The target is an HNH endonuclease from Enterobacteriaceae.

Target sequence: MKPWHEDVRRYFAEHLIYDESSDSLCWSDGESVTINTDDYGNKTFNIGRYTFYVKYVVWFLYHGYQSNKQIIHRNGNRADTRPKNLMQVRDFKRN

Starting antibody Fv, numbered sequentially along each chain: VH: QVQLQESGPGLVAPSQSLSITCTVSGFSIIQYAVNWVRQPPGKGLEWLGMIRYNSVVSYNSALKSRLSISKDNSKSQVFLKMNSLHTDDTARYYCARTEGGGMDYWGQGTTLTVSS VL: DIVLTQSPASLSASVGETVTITCRASGNIDEELAWYQQKQGKSPQLLVYSASDLADGVPSRFSGSGSGTQYSLKINSLQPEDFGSYYCQHTYEFPLTFGGGTKLEIK

Predicted starting complex, target first:
């Protein structure tokens, strides 16, 4: 995974909150983030024209760093982005 | 260059409060989480808490009723406060930056002695 | 809270030997484990993250391995500068916790 640009991490830090009790992304003003689903069942959201995977943003907000690995869902449910359901796995060269 | 430096009172009486400041340079606490870790003399490391870039804090379970972690982004400072000190709180206190699933840069630490 | 148990608590070895330090977790941590070296009177330094990824600047004679609840740090061809204490730490969930440490001494 490539590092997000510094401005992207700053934007996430300033405008997003992960609420563990509701397992949800919220804007810092209290509104819910609009969640979409991609063709593979992964949760996504938009900032302007840019699309981000919820699992990677939740990882960043919860663990305090951006994952540099692939993230999979332990129980196989791609809609379940709770930190405990997210697992880093190594990318193989020349997959 | 990435640097973290702790400063604190050195000696504090039991039942008083501790305040330690971590001043950072070479990176932004808006983009990196910072941990507090302590080490009693001759003993192992104990994680105290982590403040994220968005000021959300996770605390050591056993100590959370006495701990407060905060920051001032404009001063590049992270603060540790601990109330109701007792002699078991005597330790060297470190701040450390989170990167890649580990603490990649540490301060030199500052020693707190809790004694009558 | 996840408890990490390190063994041995102390270890004596000669320069040039290979040593292995173990860290056992009380529950699965999915390779979310870091290793630190702390030399006498110094701050800890990150050696390994994610169980087996070497931190920048760490010599290749260090290697980490493991999965589930069982993890190891191996030091091949021990050097004089490798003496000190070693700590494992999980990053699987909060609170974060350290192992009790392993002191590595010259024989």
């Amino acid at each position: 995974m490539k590092p997000w640009h510094e401005d992207v991490r700053r934007y996430f830090a300033e405008h997003l909150i992960y609420d563990e009790s509701s397992d949800s992304l919220c804007w810092s003003d209290g509104e819910s983030v609009t969640i979409n689903t991609d063709d593979y069942g992964n949760k996504t959201f938009n900032i302007g024209r840019y699309t981000f995977y919820v699992k990677y943003v939740v990882w960043f907000l919860y663990h305090g760093y951006q994952s540099n690995k692939q993230i999979i869902h332990r129980n196989g449910n791609r809609a379940d982005t709770r930190p405990k359901n997210l697992m880093q796995v190594r990318d193989f060269k020349r997959n | 260059q990435v640097q973290l430096q702790e400063s604190g009172p050195g000696l504090v009486a039991p039942s008083q409060s501790l305040s330690i400041t971590c001043t950072v340079s070479g990176f932004s606490i808006i983009q990196y989480a910072v941990n507090w870790v302590r080490q009693p003399p001759g003993k192992g490391l104990e994680w105290l808490g982590m403040i994220r870039y968005n000021s959300v804090v996770s605390y050591n379970s056993a100590l959370k009723s006495r701990l407060s972690i905060s920051k001032d982004n404009s001063k590049s400072q992270v603060f540790l406060k601990m109330n109701s000190l007792h002699t078991d709180d005597t330790a060297r206190y470190y701040c450390a930056r989170t990167e890649g699933g580990g603490m990649d840069y540490w301060g030199q630490g500052t020693t707190l002695t809790v004694s009558s | 809270d996840i408890v990490l148990t390190q063994s041995p608590a102390s270890l004596s070895a000669s320069v040039g030997e290979t040593v292995t330090i173990t860290c056992r977790a009380s529950g699965n941590i999915d390779e979310e484990l870091a290793w630190y070296q702390q030399k006498q009177g110094k701050s800890p330094q990150l050696l390994v993250y994610s169980a087996s990824d070497l931190a920048d600047g760490v010599p290749s004679r260090f290697s980490g391995s493991g999965s589930g609840t069982q993890y190891s740090l191996k030091i091949n061809s021990l050097q004089p500068e490798d003496f000190g204490s070693y700590y494992c730490q999980h990053t699987y969930e909060f609170p974060l916790t350290f192992g009790g440490g392993t002191k590595l001494e010259i024989k």

All structures and binding outcomes here are computed predictions, not measurements.

Light-chain D53, in CDR-L2, forms salt bridges with the target's K69 and R90. True or false: D53Y would cost this starting design some binding.

Prediction: True, binding weakens. Tyrosine lies against the target's K69 and D91 and hydrogen-bonds to the D91 backbone, which apparently cannot replace two salt bridges. The starting design remains the parent sequence, the best so far, on which each mutation is made.

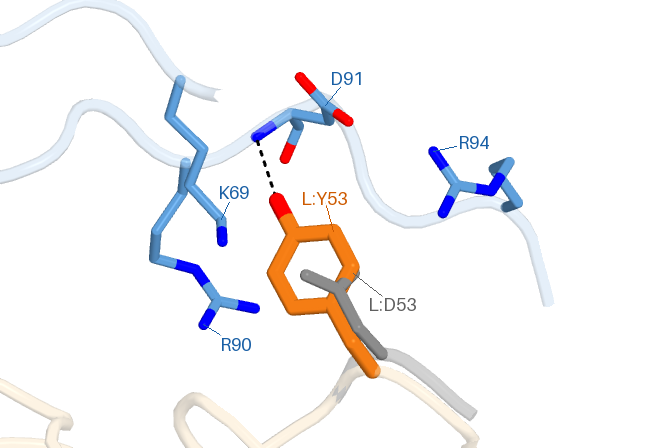
Light-chain D53Y, with the old side chain gray, the new one orange, and target residues including K69, R90 and D91 blue. In every panel, a dashed line is a polar contact in that particular model; the text counts only contacts that most of the models share.

True or false: light-chain D53R, replacing the same salt-bridging aspartate, changes binding very little.

Prediction: False; binding deteriorates sharply. No reliable bound arrangement emerges. Arginine's positive charge is probably repelled by the target's K69 and R90, and D53 stays.

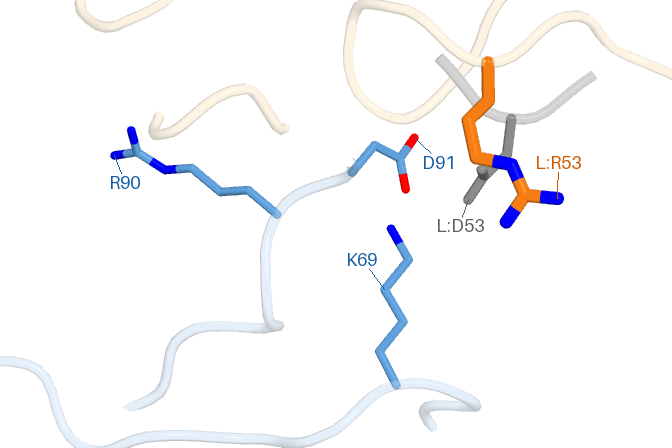
Light-chain D53R with target K69, R90 and D91.

Light-chain Y92, in CDR-L3, rests against the target's R74. Does Y92Q strengthen, weaken or preserve binding?

Prediction: Preserves it, by this estimate. Glutamine only grazes the target's H63 and R74, and heavy-chain Y53 loses a hydrogen bond to the target's F60 backbone. Neither seems to matter much, and the parent sequence stands.

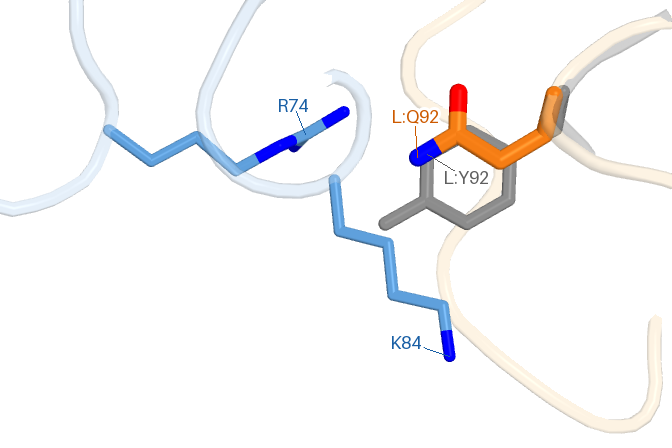
Light-chain Y92Q with target R74 and K84.

Heavy-chain G100, in CDR-H3, just brushes the target's Y65. Characterise the effect of G100M.

Prediction: Neutral; binding is essentially unaltered. Methionine only skims the target's Y65 and N68, probably burying too little surface to help. It is not kept.

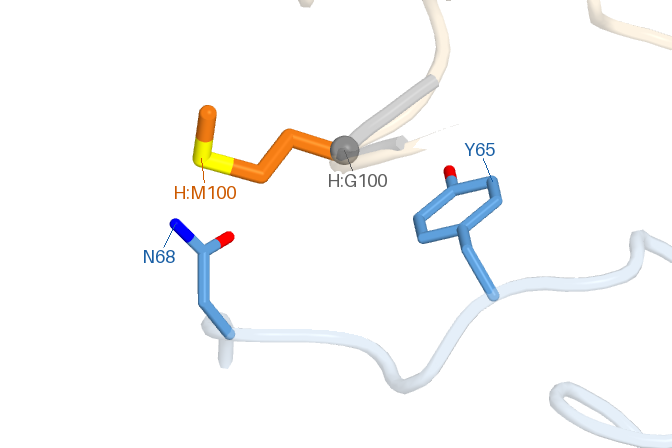
Heavy-chain G100M with target Y65 and N68.

Light-chain F94, in CDR-L3, sits against the target's Y62 and H63. Should you expect F94L to leave binding intact, or change it?

Prediction: Change it, for the worse. Leucine contacts the target's Y62 and forms a backbone hydrogen bond with it, and heavy-chain R52 also settles against that residue, but the H63 contact goes. A flat ring probably fits this aromatic patch better, and F94 stays.

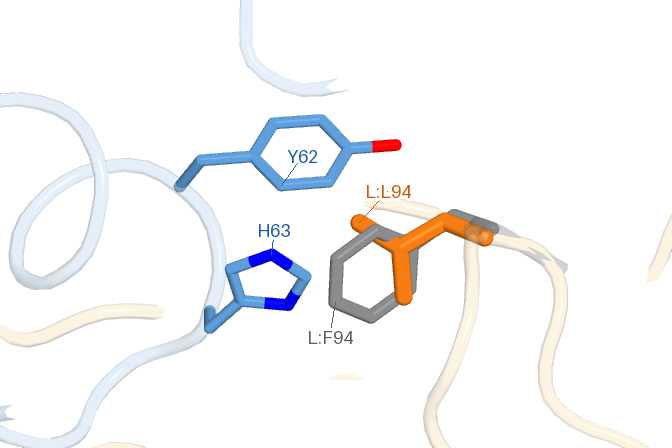
Light-chain F94L with target Y62 and H63.

Is light-chain Y92F, which removes the hydroxyl from the ring lying on the target's R74, a gain or a loss?

Prediction: Seemingly neither. Phenylalanine makes only glancing contact with the target's H63 and R74, suggesting that the hydroxyl contributes little. The parent sequence is unchanged.

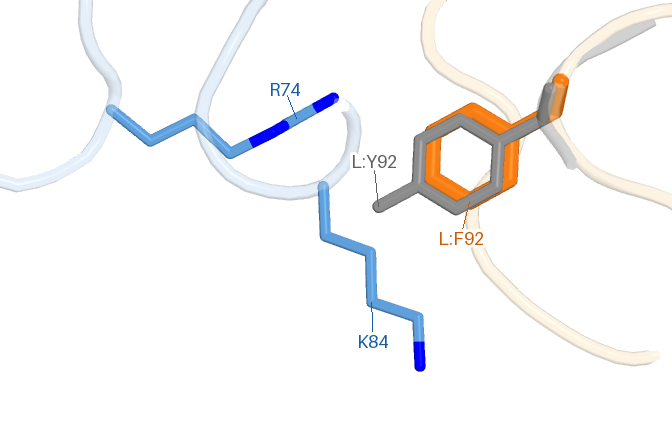
Light-chain Y92F with target R74 and K84.

Heavy-chain R52, in CDR-H2, hydrogen-bonds to the backbone of the target's L61 and Y62. True or false: R52H would cost some binding.

Prediction: True, and the loss is large. Histidine keeps the L61 bond but merely leans on Y62, while light-chain Y92 gains a hydrogen bond to the target's R74. Short and mostly uncharged, histidine is probably a poor partner for the backbone carbonyls near this helix end. R52 stays.

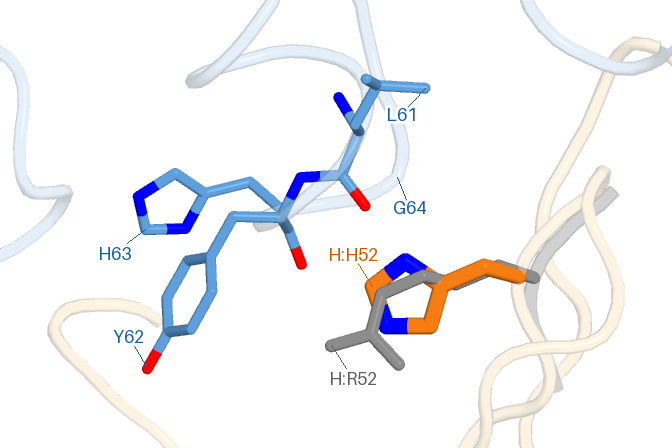
Heavy-chain R52H with target L61, Y62, H63 and G64.

Light-chain D30, in CDR-L1, forms a salt bridge with the target's R74 and contacts M87. True or false: D30F changes binding very little.

Prediction: True. Phenylalanine gives up both interactions and lies against R74 instead. A ring on arginine may compensate for the lost charge pair, but the mutation is not adopted.

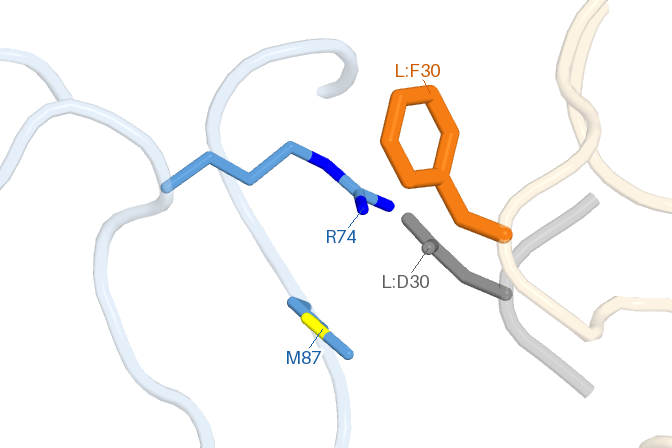
Light-chain D30F with target R74 and M87.

Heavy-chain Y53, in CDR-H2, nestles against the target's A13, F60 and L61 and hydrogen-bonds to the backbone of the latter two. Does Y53F strengthen, weaken or preserve binding?

Prediction: Strengthens, by this estimate. Phenylalanine loses the hydrogen bonds, keeps all three packing partners and adds the target's G64. This largely nonpolar site may prefer a ring with no hydroxyl to bury. Y53F joins the parent sequence.

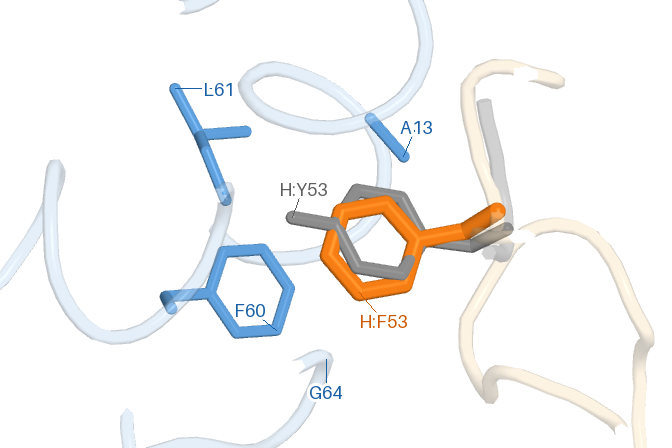
Heavy-chain Y53F with target A13, F60, L61 and G64.

Heavy-chain Q31, in CDR-H1, touches the target's E6, hydrogen-bonds to that residue's backbone, and uses its own backbone to bond with the target's R9. Characterise the effect of Q31F.

Prediction: Neutral; binding holds steady. Phenylalanine keeps the R9 bond and lies along the target's E6 and R10, perhaps offsetting the lost E6 hydrogen bond. Q31 stays.

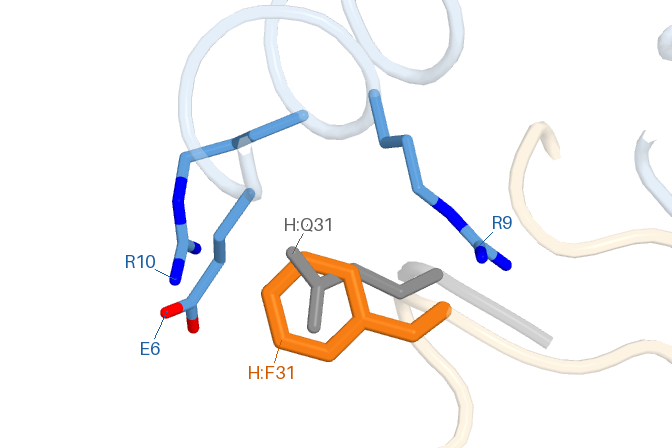
Heavy-chain Q31F with target E6, R9 and R10.

In the current parent sequence, light-chain Y92 only grazes the target's H63 and R74. Should you expect Y92W to leave binding intact, or change it?

Prediction: Leave it intact. Tryptophan rests on R74, and light-chain E93 gains packing and a salt bridge with the target's K84. These contacts may be too exposed to count for much, and the mutation is set aside.

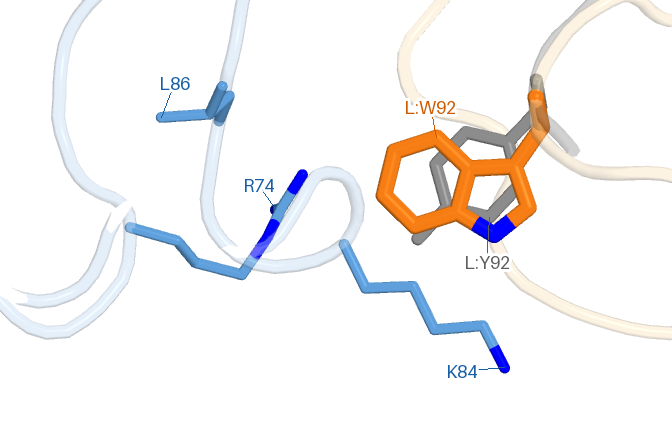
Light-chain Y92W with target R74, K84 and L86.

Is light-chain F94Y, which adds a hydroxyl to the ring against the target's Y62 and H63, a gain or a loss?

Prediction: Seemingly a wash. Tyrosine stays against Y62 and hydrogen-bonds to the backbone of both residues, while light-chain E93 gains a salt bridge to the target's K84. Given the leucine result, the ring seems to matter more than added bonds. F94 remains.

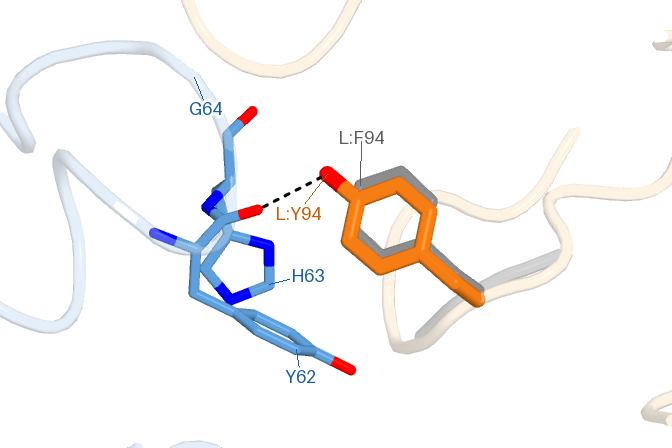
Light-chain F94Y with target Y62, H63 and G64.

Heavy-chain R52 still bonds to the backbone of the target's L61 and Y62. True or false: R52K would cost some binding.

Prediction: False; binding is retained. Lysine loses the L61 bond, but lies against Y62 and keeps the bond to its backbone. Unlike histidine, it shares arginine's reach and charge, which probably explains the difference. The parent sequence keeps R52.

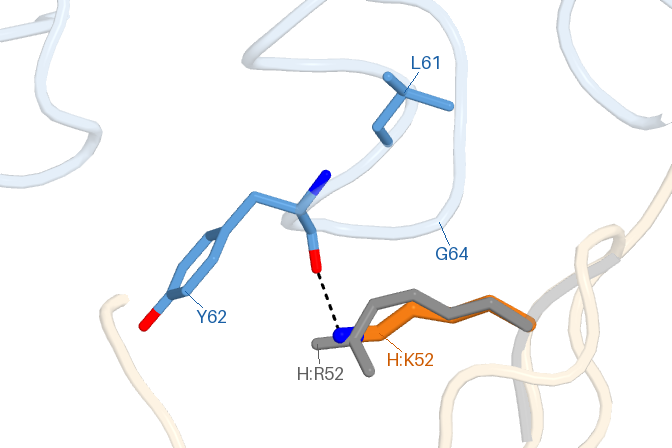
Heavy-chain R52K with target L61, Y62 and G64.

Heavy-chain N54, in CDR-H2, hydrogen-bonds to the target's L16 backbone in the current parent sequence. True or false: N54A changes binding very little.

Prediction: False; binding improves. Alanine itself scarcely reaches the target's A13 and I17, but heavy-chain I30 now meets the target's E14, and heavy-chain Q31 lies against its R9 and R10. Heavy-chain R52 loses its bond to target L61, and light-chain F94 its contact with target H63. The smaller residue may let CDR-H1 settle onto the target's first helix. N54A is carried forward.

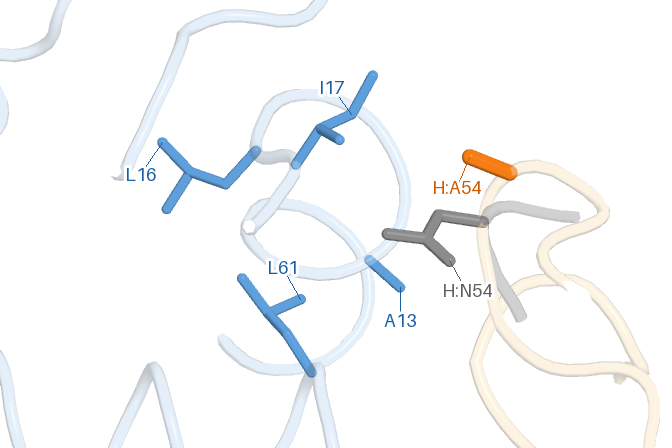
Heavy-chain N54A with target A13, L16, I17 and L61.

Heavy-chain G100 still has only a light contact with the target's Y65. Does G100F strengthen, weaken or preserve binding?

Prediction: Preserves it, by this estimate. Like methionine, phenylalanine only brushes the target's Y65 and N68, so extra bulk seems to find little to grip. It is not kept.

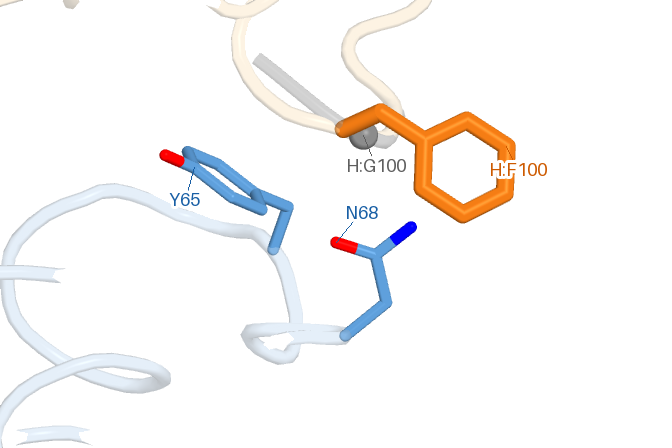
Heavy-chain G100F with target Y65 and N68.

The best design overall carries heavy-chain Y53F and N54A and is predicted to bind far better than the start, with a confidently modelled interface.

Final sequence: VH: QVQLQESGPGLVAPSQSLSITCTVSGFSIIQYAVNWVRQPPGKGLEWLGMIRFASVVSYNSALKSRLSISKDNSKSQVFLKMNSLHTDDTARYYCARTEGGGMDYWGQGTTLTVSS VL: DIVLTQSPASLSASVGETVTITCRASGNIDEELAWYQQKQGKSPQLLVYSASDLADGVPSRFSGSGSGTQYSLKINSLQPEDFGSYYCQHTYEFPLTFGGGTKLEIK

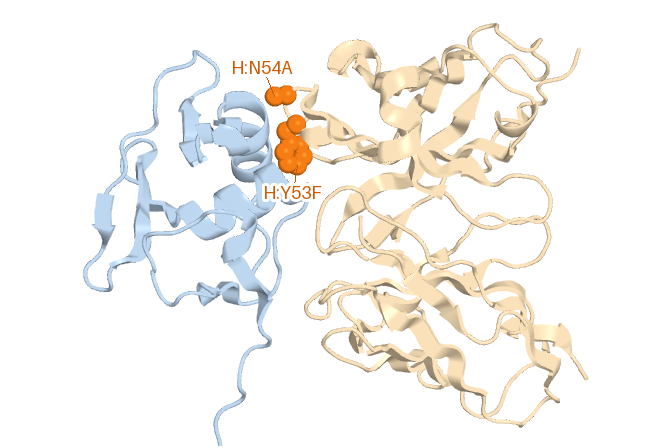
The whole final complex, with the target pale blue, the binder pale orange and the side chains that differ from the start as orange spheres.

The predictions favor an acidic residue at light-chain 53, facing the target's K69 and R90, and an aromatic ring at light-chain 94, against the target's Y62. In the heavy chain they favor a long, positive side chain at 52 for the target's Y62 backbone, phenylalanine at 53 for its A13, F60, L61 and G64, and a small alanine at 54.

Light-chain 30 and 92 and heavy-chain 31 and 100 tolerate the mutations tried, without predicted gain. The modelled interface also pairs light-chain E31 with the target's R90 and heavy-chain E99 with its R9, though neither position is tested. The predictions argue against tyrosine and especially arginine at light-chain 53, leucine at light-chain 94, and histidine at heavy-chain 52.